# Substitutions in a nanobody designed against a PqqD family protein

The target, a PqqD family protein from Ructibacterium gallinarum: MENDGSMRRATEERGMALRIKHGFILKEIAGEYYAIPVDESYESFGAMIALNETGAFLWQELETECSVSALQEALVKKYGIEDALAGKAVQGFLDSLREKSLLEGEAR

The starting nanobody: QVQLVESGGGSVQAGGSLRLSCAASGSTFSIVQMGWFRQAPGKEREGVAALATRSGSTYYADSVKGRFTVSLDNAKNTVYLQMNSLKPEDTALYYCAAGRIIRLDGPSPSDYSYWGQGTQVTVSA

This is the structural model for those sequences.
């Protein structure tokens, strides 16, 4: 059986390019960030995705191919936080995306 | 426009079970998340369980994990909340809600546009 407790460790994708599923545009509305589905994602996914500021930043980074380590570095650079804390935040965000089937492991 | 109608509430002794139903009608094609909230007298409304209608992904509050199960019948546009091992502290008015927003850090009432009238669940010791 699949083991949910090892999903963060299953980031064997860390050596692969990751990106957000195509078909969303990111917007700020009234101080909150939303990824709004368009085109085929409107039909297949349908939901707006509410994101906090850090989530919106990571979403933007993932709008192009990006490695796990690149995401961690970007967080450290932007927020000045410890590498371990950035790694934890990236992993949590990626896990959430993976759970909603929003993450692609191949560029383009 | 979406209408939500809950049913299945009632009174039960501690340890018992109830199944709530929430039927959605109207322009339901845009609903992508359905959830259950509850409000006890003098308390704030809290999220209990939620289900993303396309992926089947679920959420449960810590206080109900292992005891409550949310499920969806897509053909009937009906979400269910199976409540087992009920406790007196589960006594509340239970609301069904539906919306187009999925929040990655857990559901919030502000993410839901449509609400049912509520169905009372009373659990006696």
């Amino acid at each position: 059986m699949e083991n949910d407790g090892s999903m963060r460790r299953a980031t064997e994708e860390r050596g692969m390019a990751l990106r957000i599923k195509h078909g969303f545009i990111l917007k700020e509305i009234a101080g909150e960030y939303y990824a709004i589905p368009v085109d085929e994602s409107y039909e297949s996914f349908g939901a707006m995705i509410a994101l906090n500021e850090t989530g919106a930043f990571l979403w933007q980074e993932l709008e192009t191919e990006c490695s796990v380590s690149a995401l961690q570095e970007a967080l450290v650079k932007k927020y000045g936080i410890e590498d371990a804390l950035a790694g934890k935040a990236v992993q949590g965000f990626l896990d959430s995306l993976r759970e909603k089937s929003l993450l692609e492991g191949e560029a383009r | 426009q979406v209408q939500l109608v809950e049913s299945g509430g009632g009174s039960v002794q501690a340890g018992g079970s109830l199944r709530l139903s929430c039927a959605a009608s109207g322009s339901t094609f845009s609903i992508v998340q359905m959830g259950w909230f509850r409000q006890a007298p003098g308390k704030e409304r809290e999220g209990v369980a939620a289900l993303a209608t396309r992926s089947g992904s679920t959420y449960y509050a810590d206080s109900v994990k292992g005891r409550f199960t949310v499920s969806l019948d897509n053909a009937k546009n009906t979400v269910y909340l199976q409540m087992n091992s009920l406790k007196p502290e589960d006594t509340a008015l239970y609301y069904c809600a539906a919306g187009r927003i999925i929040r990655l850090d857990g559901p919030s009432p502000s993410d839901y546009s449509y609400w049912g009238q509520g169905t009372q669940v009373t659990v006696s010791a």

The site combined target strand residues (Glu32, Tyr34, Met48 to Asn52), a short loop (Gly46, Ala47) and helical patches (Tyr42 to Phe45, and Gly92 to Lys100). Such a surface offers backbone for hydrogen bonding, hydrophobic side chains and a few charges.

All structures and binding outcomes here came from computation, not measurement. Each mutant was built on the best design so far, called the template, and compared with it. Numbering is sequential along each chain rather than following an antibody scheme.

## Mutant 1: R54L

Applied to the template, R54L was predicted to disfavor binding. The binder's Arg54, in CDR2, had hydrogen-bonded to the backbone of target Glu43. A leucine side chain cannot donate that bond, which may explain why the mutant could not be placed reliably on the target.

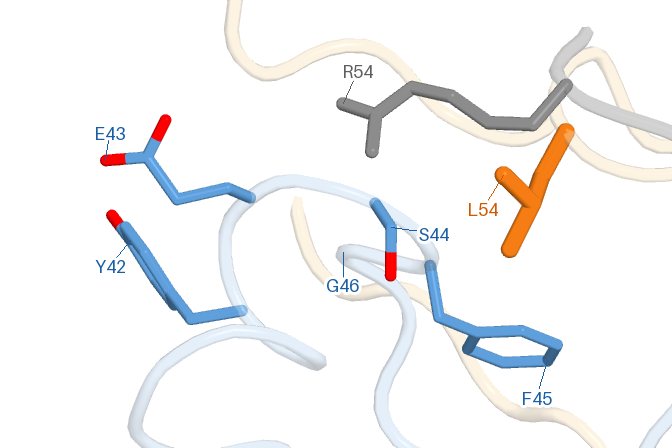
R54L overlaid on the template's pose near target Tyr42 to Gly46, with the old side chain gray, the new one orange and target residues blue. Throughout, dashed lines are the polar contacts of just the one model drawn; the discussion ignores those that don't recur across predictions.

## Mutant 2: R100N, R103I

Bearing R100N and R103I in CDR3, the binder was predicted to bind less strongly, and its pose was uncertain. Its Arg100 had paired backbones with target Met48, while Arg103 had lain against target Ala50 and formed a salt bridge with target Glu32. Isoleucine cannot keep that bridge, though either substitution could have been responsible.

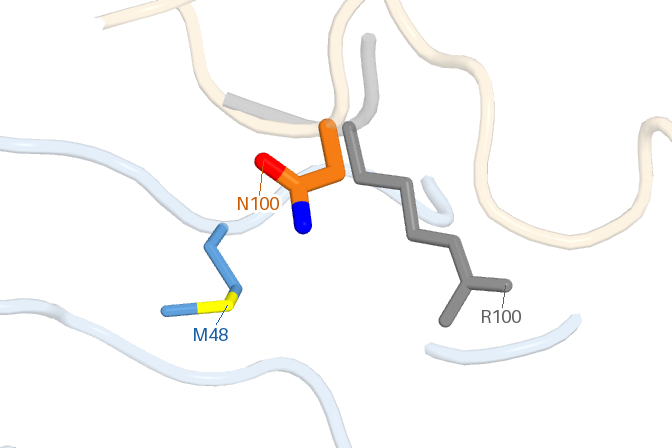
R100N overlaid on the template's pose beside target Met48.

## Mutant 3: I102L, S113D

The I102L/S113D variant showed reduced predicted binding and no dependable pose. The binder's Ile102 had touched target Phe45, Ala47 and Lys100 while pairing backbones with Met48 and Ala50. Its Ser113, also in CDR3, had made no lasting contact. With one conservative swap and one outside the interface, the contacts offered no clear explanation.

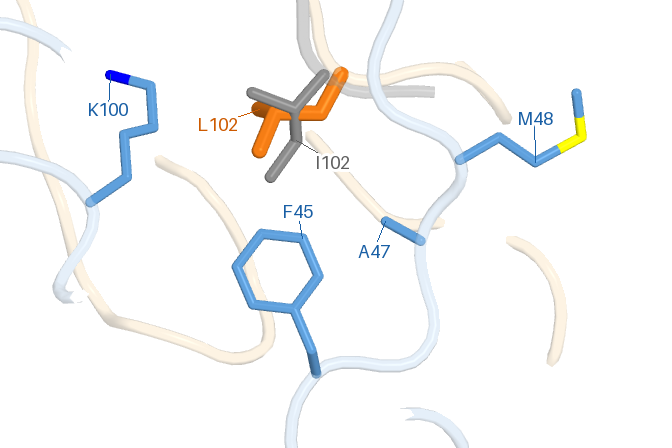
I102L with target Phe45, Ala47, Met48 and Lys100.

## Mutant 4: S57G, I102E, R103G

Together, S57G, I102E and R103G were predicted to disfavor binding, leaving the pose unresolved. The glycines removed the side chains that linked binder Ser57, in CDR2, to target Lys100 and binder Arg103 to target Glu32. Glutamate put a charge where Ile102 had met the target's hydrophobic Phase45 and Ala47. Any of these could have hurt.

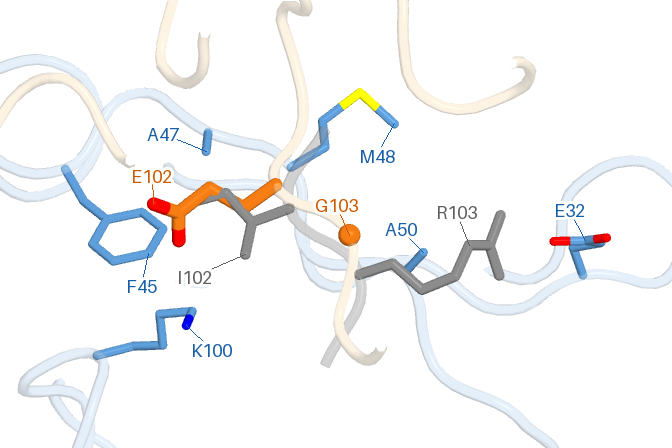
I102E and R103G overlaid on the template's pose near target Glu32, Phe45, Ala47 and Ala50.

## Mutant 5: V32T, S57Y, L104F

With V32T, S57Y and L104F, the binder was predicted to bind more strongly, and this became the template. In CDR1, Thr32 kept valine's contacts with target Gly46 and Ala47. Binder Tyr57 traded serine's hydrogen bond for packing against target Glu99 and Lys100.

In CDR3, Phe104 retained leucine's contacts with target Ile49, Leu51, Phe93 and Ser96 and also reached Leu97 and Lys100. Binder Ile102 gained target Ile49. The larger aromatic side chains plausibly covered more surface, but no substitution could be credited alone.

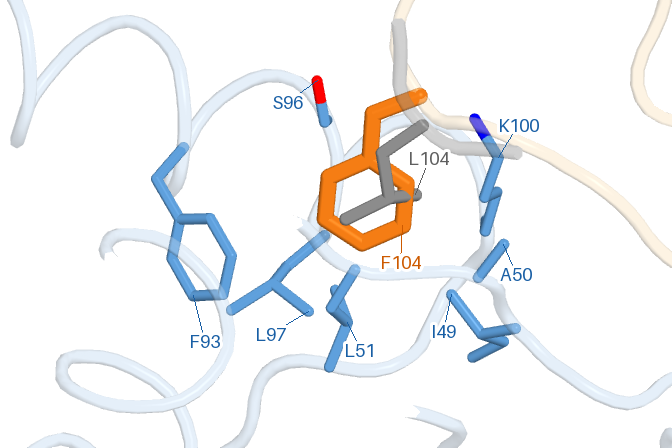
L104F among target Ile49, Leu51, Phe93, Ser96, Leu97 and Lys100.

## Mutant 6: F104E

The F104E variant showed improved predicted binding and was carried forward. Binder Glu104 kept only target Phe93 from the ring's packing partners, but gained a backbone hydrogen bond with target Ala50. Binder Arg54 picked up target Gly46, while Ile102 lost target Ile49 and Lys100.

Better backbone pairing may have outweighed the lost packing, although the contacts did not fully explain why a charge helped in so hydrophobic a spot.

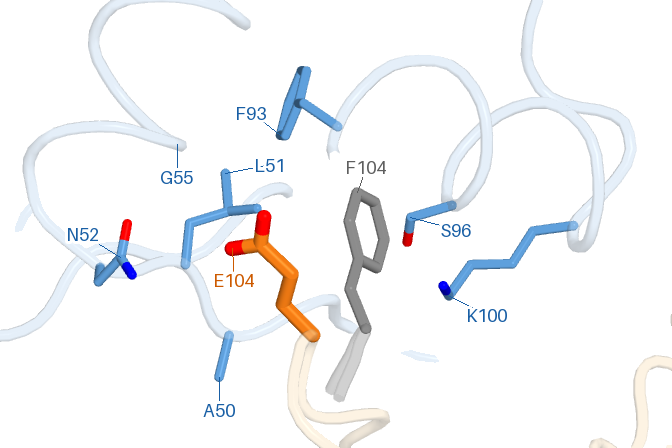
F104E near target Ala50, Leu51, Phe93, Ser96 and Lys100.

## Mutant 7: T32D, R54I, Y57R

Applied to the template, T32D, R54I and Y57R were predicted to disfavor binding strongly, and no reliable pose emerged. Binder Arg54 had by now been hydrogen-bonding to the backbone of target Tyr42, which an isoleucine side chain cannot do. Aspartate brought charge to the contact with target Gly46 and Ala47, and arginine replaced a ring beside the positive target Lys100. All were plausible liabilities.

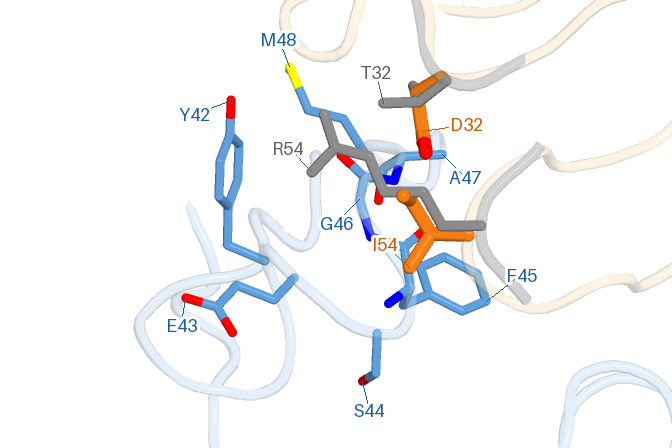
R54I and T32D overlaid on the template's pose along target Tyr42 to Met48.

## Mutant 8: S55I, Y57R, R103V

Bearing S55I, Y57R and R103V, the binder was predicted to bind far less strongly and could not be positioned with confidence. Its small CDR2 residue Ser55 had rested against target Phe45, where isoleucine may have been too bulky. The mutant also gave up the Tyr57 ring and Arg103's means of pairing with target Glu32.

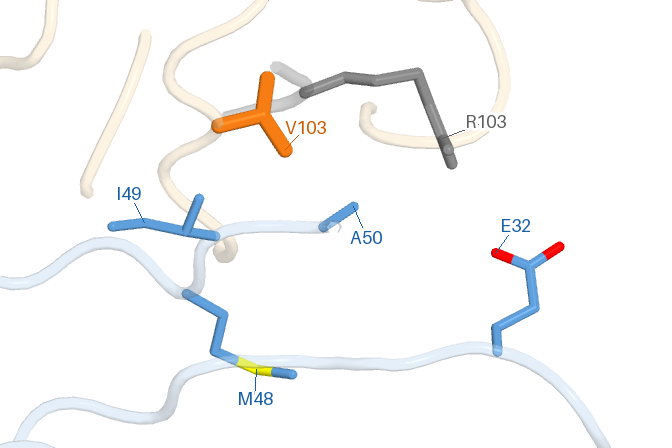
R103V overlaid on the template's pose near target Glu32 and Met48 to Ala50.

## Mutant 9: S55L, I102V, E104K

The S55L/I102V/E104K variant showed sharply reduced predicted binding, with an uncertain pose. Binder residue 55 grew and residue 102 shrank, both beside target Phe45. Lysine reversed the charge at binder position 104, possibly inviting repulsion from target Lys100. These effects could not be separated.

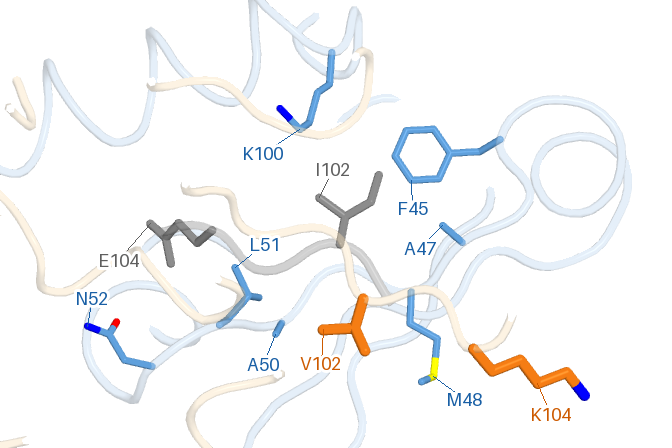
I102V and E104K near target Phe45, Ala47, Ala50 and Lys100.

## Mutant 10: Y57Q

On its own, Y57Q was predicted to disfavor binding strongly. Binder Gln57 hydrogen-bonded to target Glu99 but lost tyrosine's packing against Glu99 and Lys100. Nearby, binder Arg54 lost target Gly46, and binder Ser55 lost target Phe45. This suggested that a broad ring against those long charged side chains steadied CDR2 better than a hydrogen bond did.

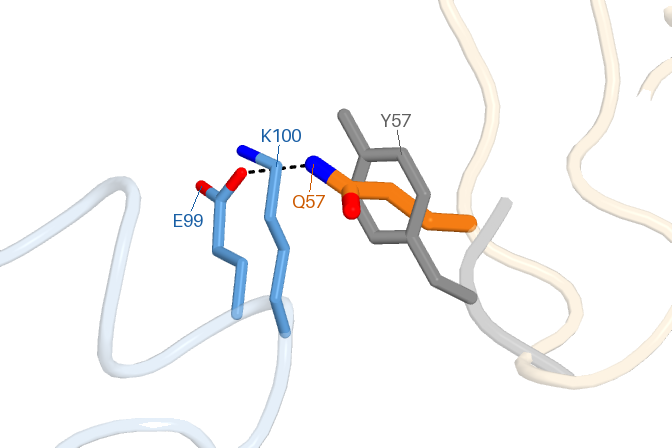
Y57Q beside target Glu99 and Lys100.

## Mutant 11: R54L, R100T, R103K

With R54L, R100T and R103K, the binder was predicted to bind much less strongly, without a trustworthy pose. The replaced arginines had engaged target Tyr42, Met48 and Glu32, respectively. Lysine at least preserved a charge. R54L had already been unfavorable alone, making it a suspect, though the other substitutions may have added to the loss.

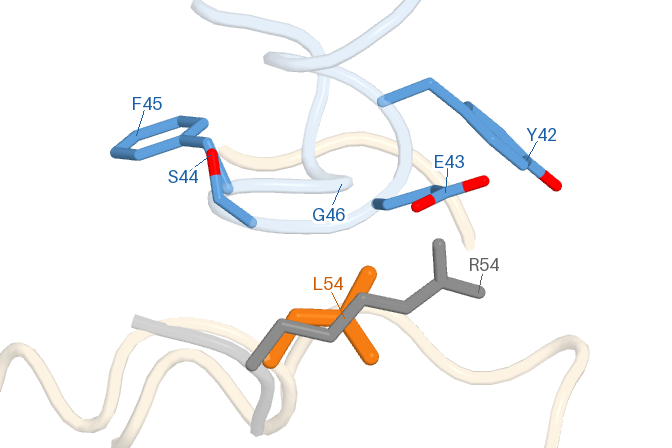
R54L overlaid on the template's pose beside target Tyr42 to Gly46.

## Mutant 12: I102L, D105Y

The I102L/D105Y variant showed improved predicted binding and became the template. Binder Leu102 kept the backbone pairing with target Met48 and Ala50 and the contact with Phe45, while exchanging Ala47 for Lys100. In CDR3, Tyr105 brushed target Gly92, Phe93 and Ser96, whereas aspartate had made no stable contact. Binder Arg54 gained a hydrogen bond to target Tyr42 and lost Gly46.

I102L had also appeared in mutant 3, so its effect apparently depended on context, or the accompanying substitutions decided the outcomes.

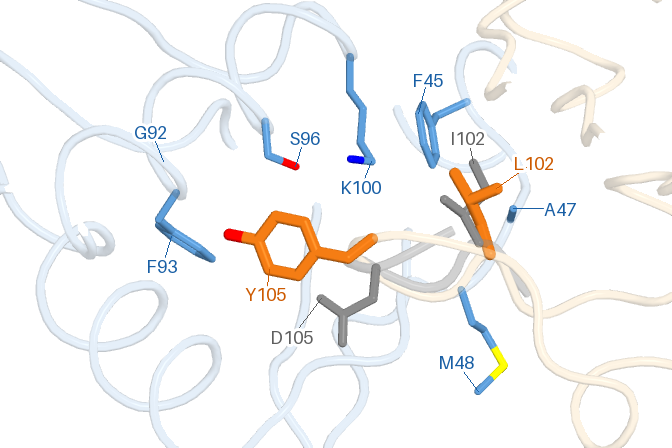
I102L and D105Y with target Phe45, Gly92, Phe93, Ser96 and Lys100.

## Mutant 13: R100F, L102F, E104Y

Applied to the template, R100F, L102F and E104Y were predicted to disfavor binding heavily, and the pose became unreliable. In this template, binder Glu104 had touched target Leu51, hydrogen-bonded to Ser96 and formed a salt bridge with Lys100. Tyrosine removed that charge. Rings at all these positions may also have crowded the stretch of CDR3 that paired with the target's strand.

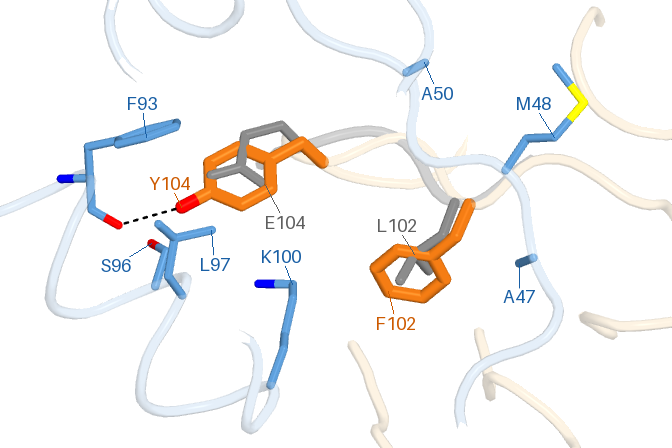
E104Y and L102F near target Met48, Ala50, Phe93, Ser96 and Lys100.

## Mutant 14: T32V, R103Y, E104L

Bearing T32V, R103Y and E104L, the binder was predicted to bind far less strongly and had no well-defined pose. Its Val32 and Leu104 were returns to starting residues that had fitted the site before. However, the mutant lacked the charges for the salt bridges to target Glu32 and Lys100, and losing them together may have been costly.

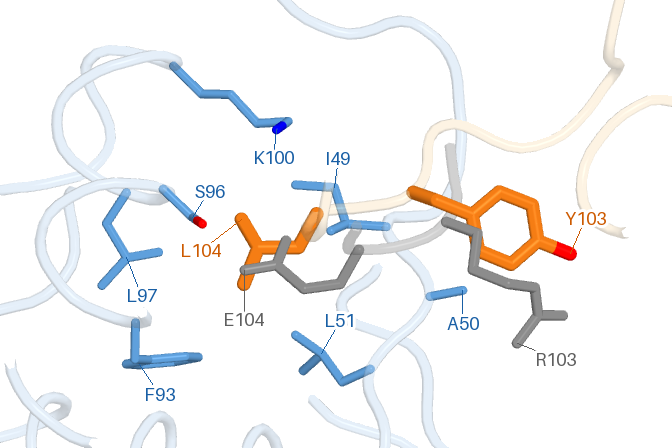
E104L and R103Y near target Ile49 to Leu51, Phe93 and Lys100.

## Mutant 15: Q33L, A52P, E104F

The Q33L/A52P/E104F variant showed improved predicted binding and took over as the template. Binder Phe104 again packed against target Ile49, Leu51, Phe93, Ser96, Leu97 and Lys100. This time it also kept the backbone pairing with Ala50 and made backbone hydrogen bonds to Ser96 and Lys100.

In CDR2, Pro52 rested on target Phe45, which alanine had only grazed. In CDR1, Leu33 gave up glutamine's faint contact with target Ala47. Binder Ser55 lost a backbone bond to target Ser44, and binder Arg103 no longer bridged to target Glu32.

Having both packing and backbone pairing could explain why phenylalanine now fared well despite mutant 6, but the accompanying substitutions may have mattered as much.

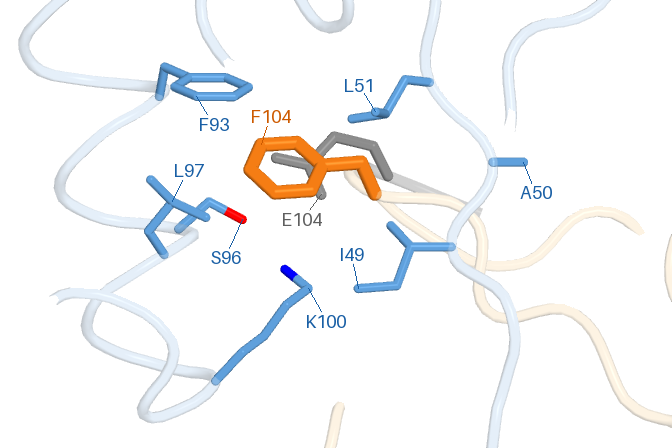
E104F among target Ile49 to Leu51, Phe93, Ser96, Leu97 and Lys100.

## Mutant 16: T32I, R100F, L102W

In combination, T32I, R100F and L102W were predicted to disfavor binding strongly, with no credible pose. Binder Thr32 had sat against target Gly46 and Ala47, and binder Arg100 and Leu102 had paired with the target's strand. Extra bulk may have prevented the close approach that backbone hydrogen bonds require.

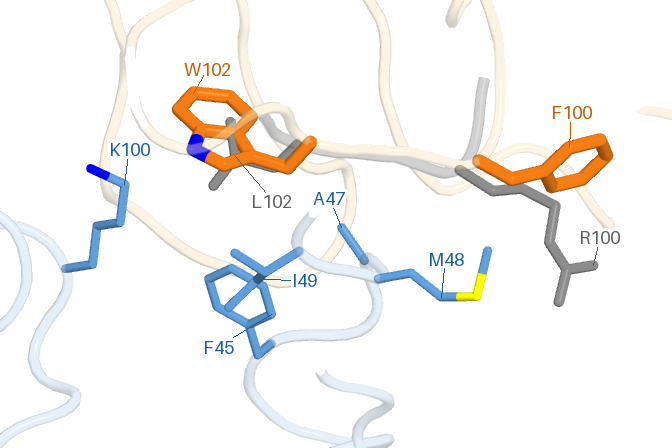
L102W and R100F near target Phase45, Ala47, Met48, Ile49 and Lys100.

## Mutant 17: P52Y, L102I, R103K

With P52Y, L102I and R103K, the binder was predicted to bind much less strongly, and its placement was uncertain. Isoleucine had served at binder position 102 before, and lysine resembled the arginine lying against target Ala50. The most drastic change was tyrosine for the compact Pro52 beside target Phe45, but its effect was not isolated.

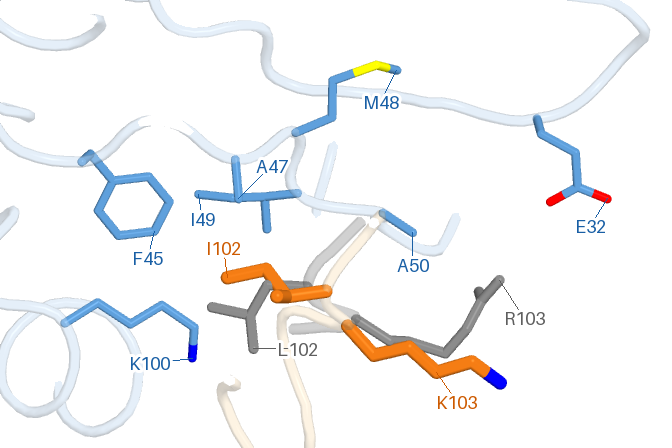
L102I and R103K near target Glu32, Phe45, Ala47 to Ala50 and Lys100.

## What the predictions favor

Mutant 15 was the best design overall, with a confidently modelled interface and far better predicted binding than the start. It carried V32T, Q33L, A52P, S57Y, I102L, L104F and D105Y.

Its sequence: QVQLVESGGGSVQAGGSLRLSCAASGSTFSITLMGWFRQAPGKEREGVAALPTRSGYTYYADSVKGRFTVSLDNAKNTVYLQMNSLKPEDTALYYCAAGRILRFYGPSPSDYSYWGQGTQVTVSA

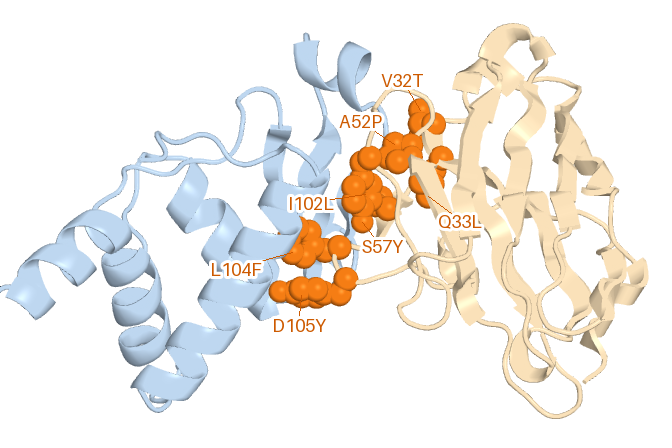
The final complex, with the target pale blue, the binder pale orange and side chains that differ from the start as orange spheres.

The predictions favor a CDR3 that pairs backbones with target Met48 and Ala50 through binder positions 100, 102 and 104. Position 102 suits leucine or isoleucine against target Phe45, with Ile101 reaching target Tyr34. Position 104 suits phenylalanine among target Ile49, Leu51, Phe93 and Leu97, although glutamate offered a polar alternative. Every improved design kept binder Arg100 and Arg103, but neither was tested alone, and the salt bridge to target Glu32 was absent at the end.

The clearest evidence lies in CDR2, where the predictions favor arginine at 54 for the target backbone around Tyr42 and tyrosine at 57 against target Glu99 and Lys100. Compact residues appear to suit binder positions 52 and 55 beside target Phe45, and position 32 against target Gly46 and Ala47.

The predictions argue against an aliphatic residue at 54 or glutamine at 57. More tentatively, since these came only in combinations, they discourage bulk at 32, 52 and 55, aromatic rings at 100 and 102, and positive charge at 57 or 104 near target Lys100.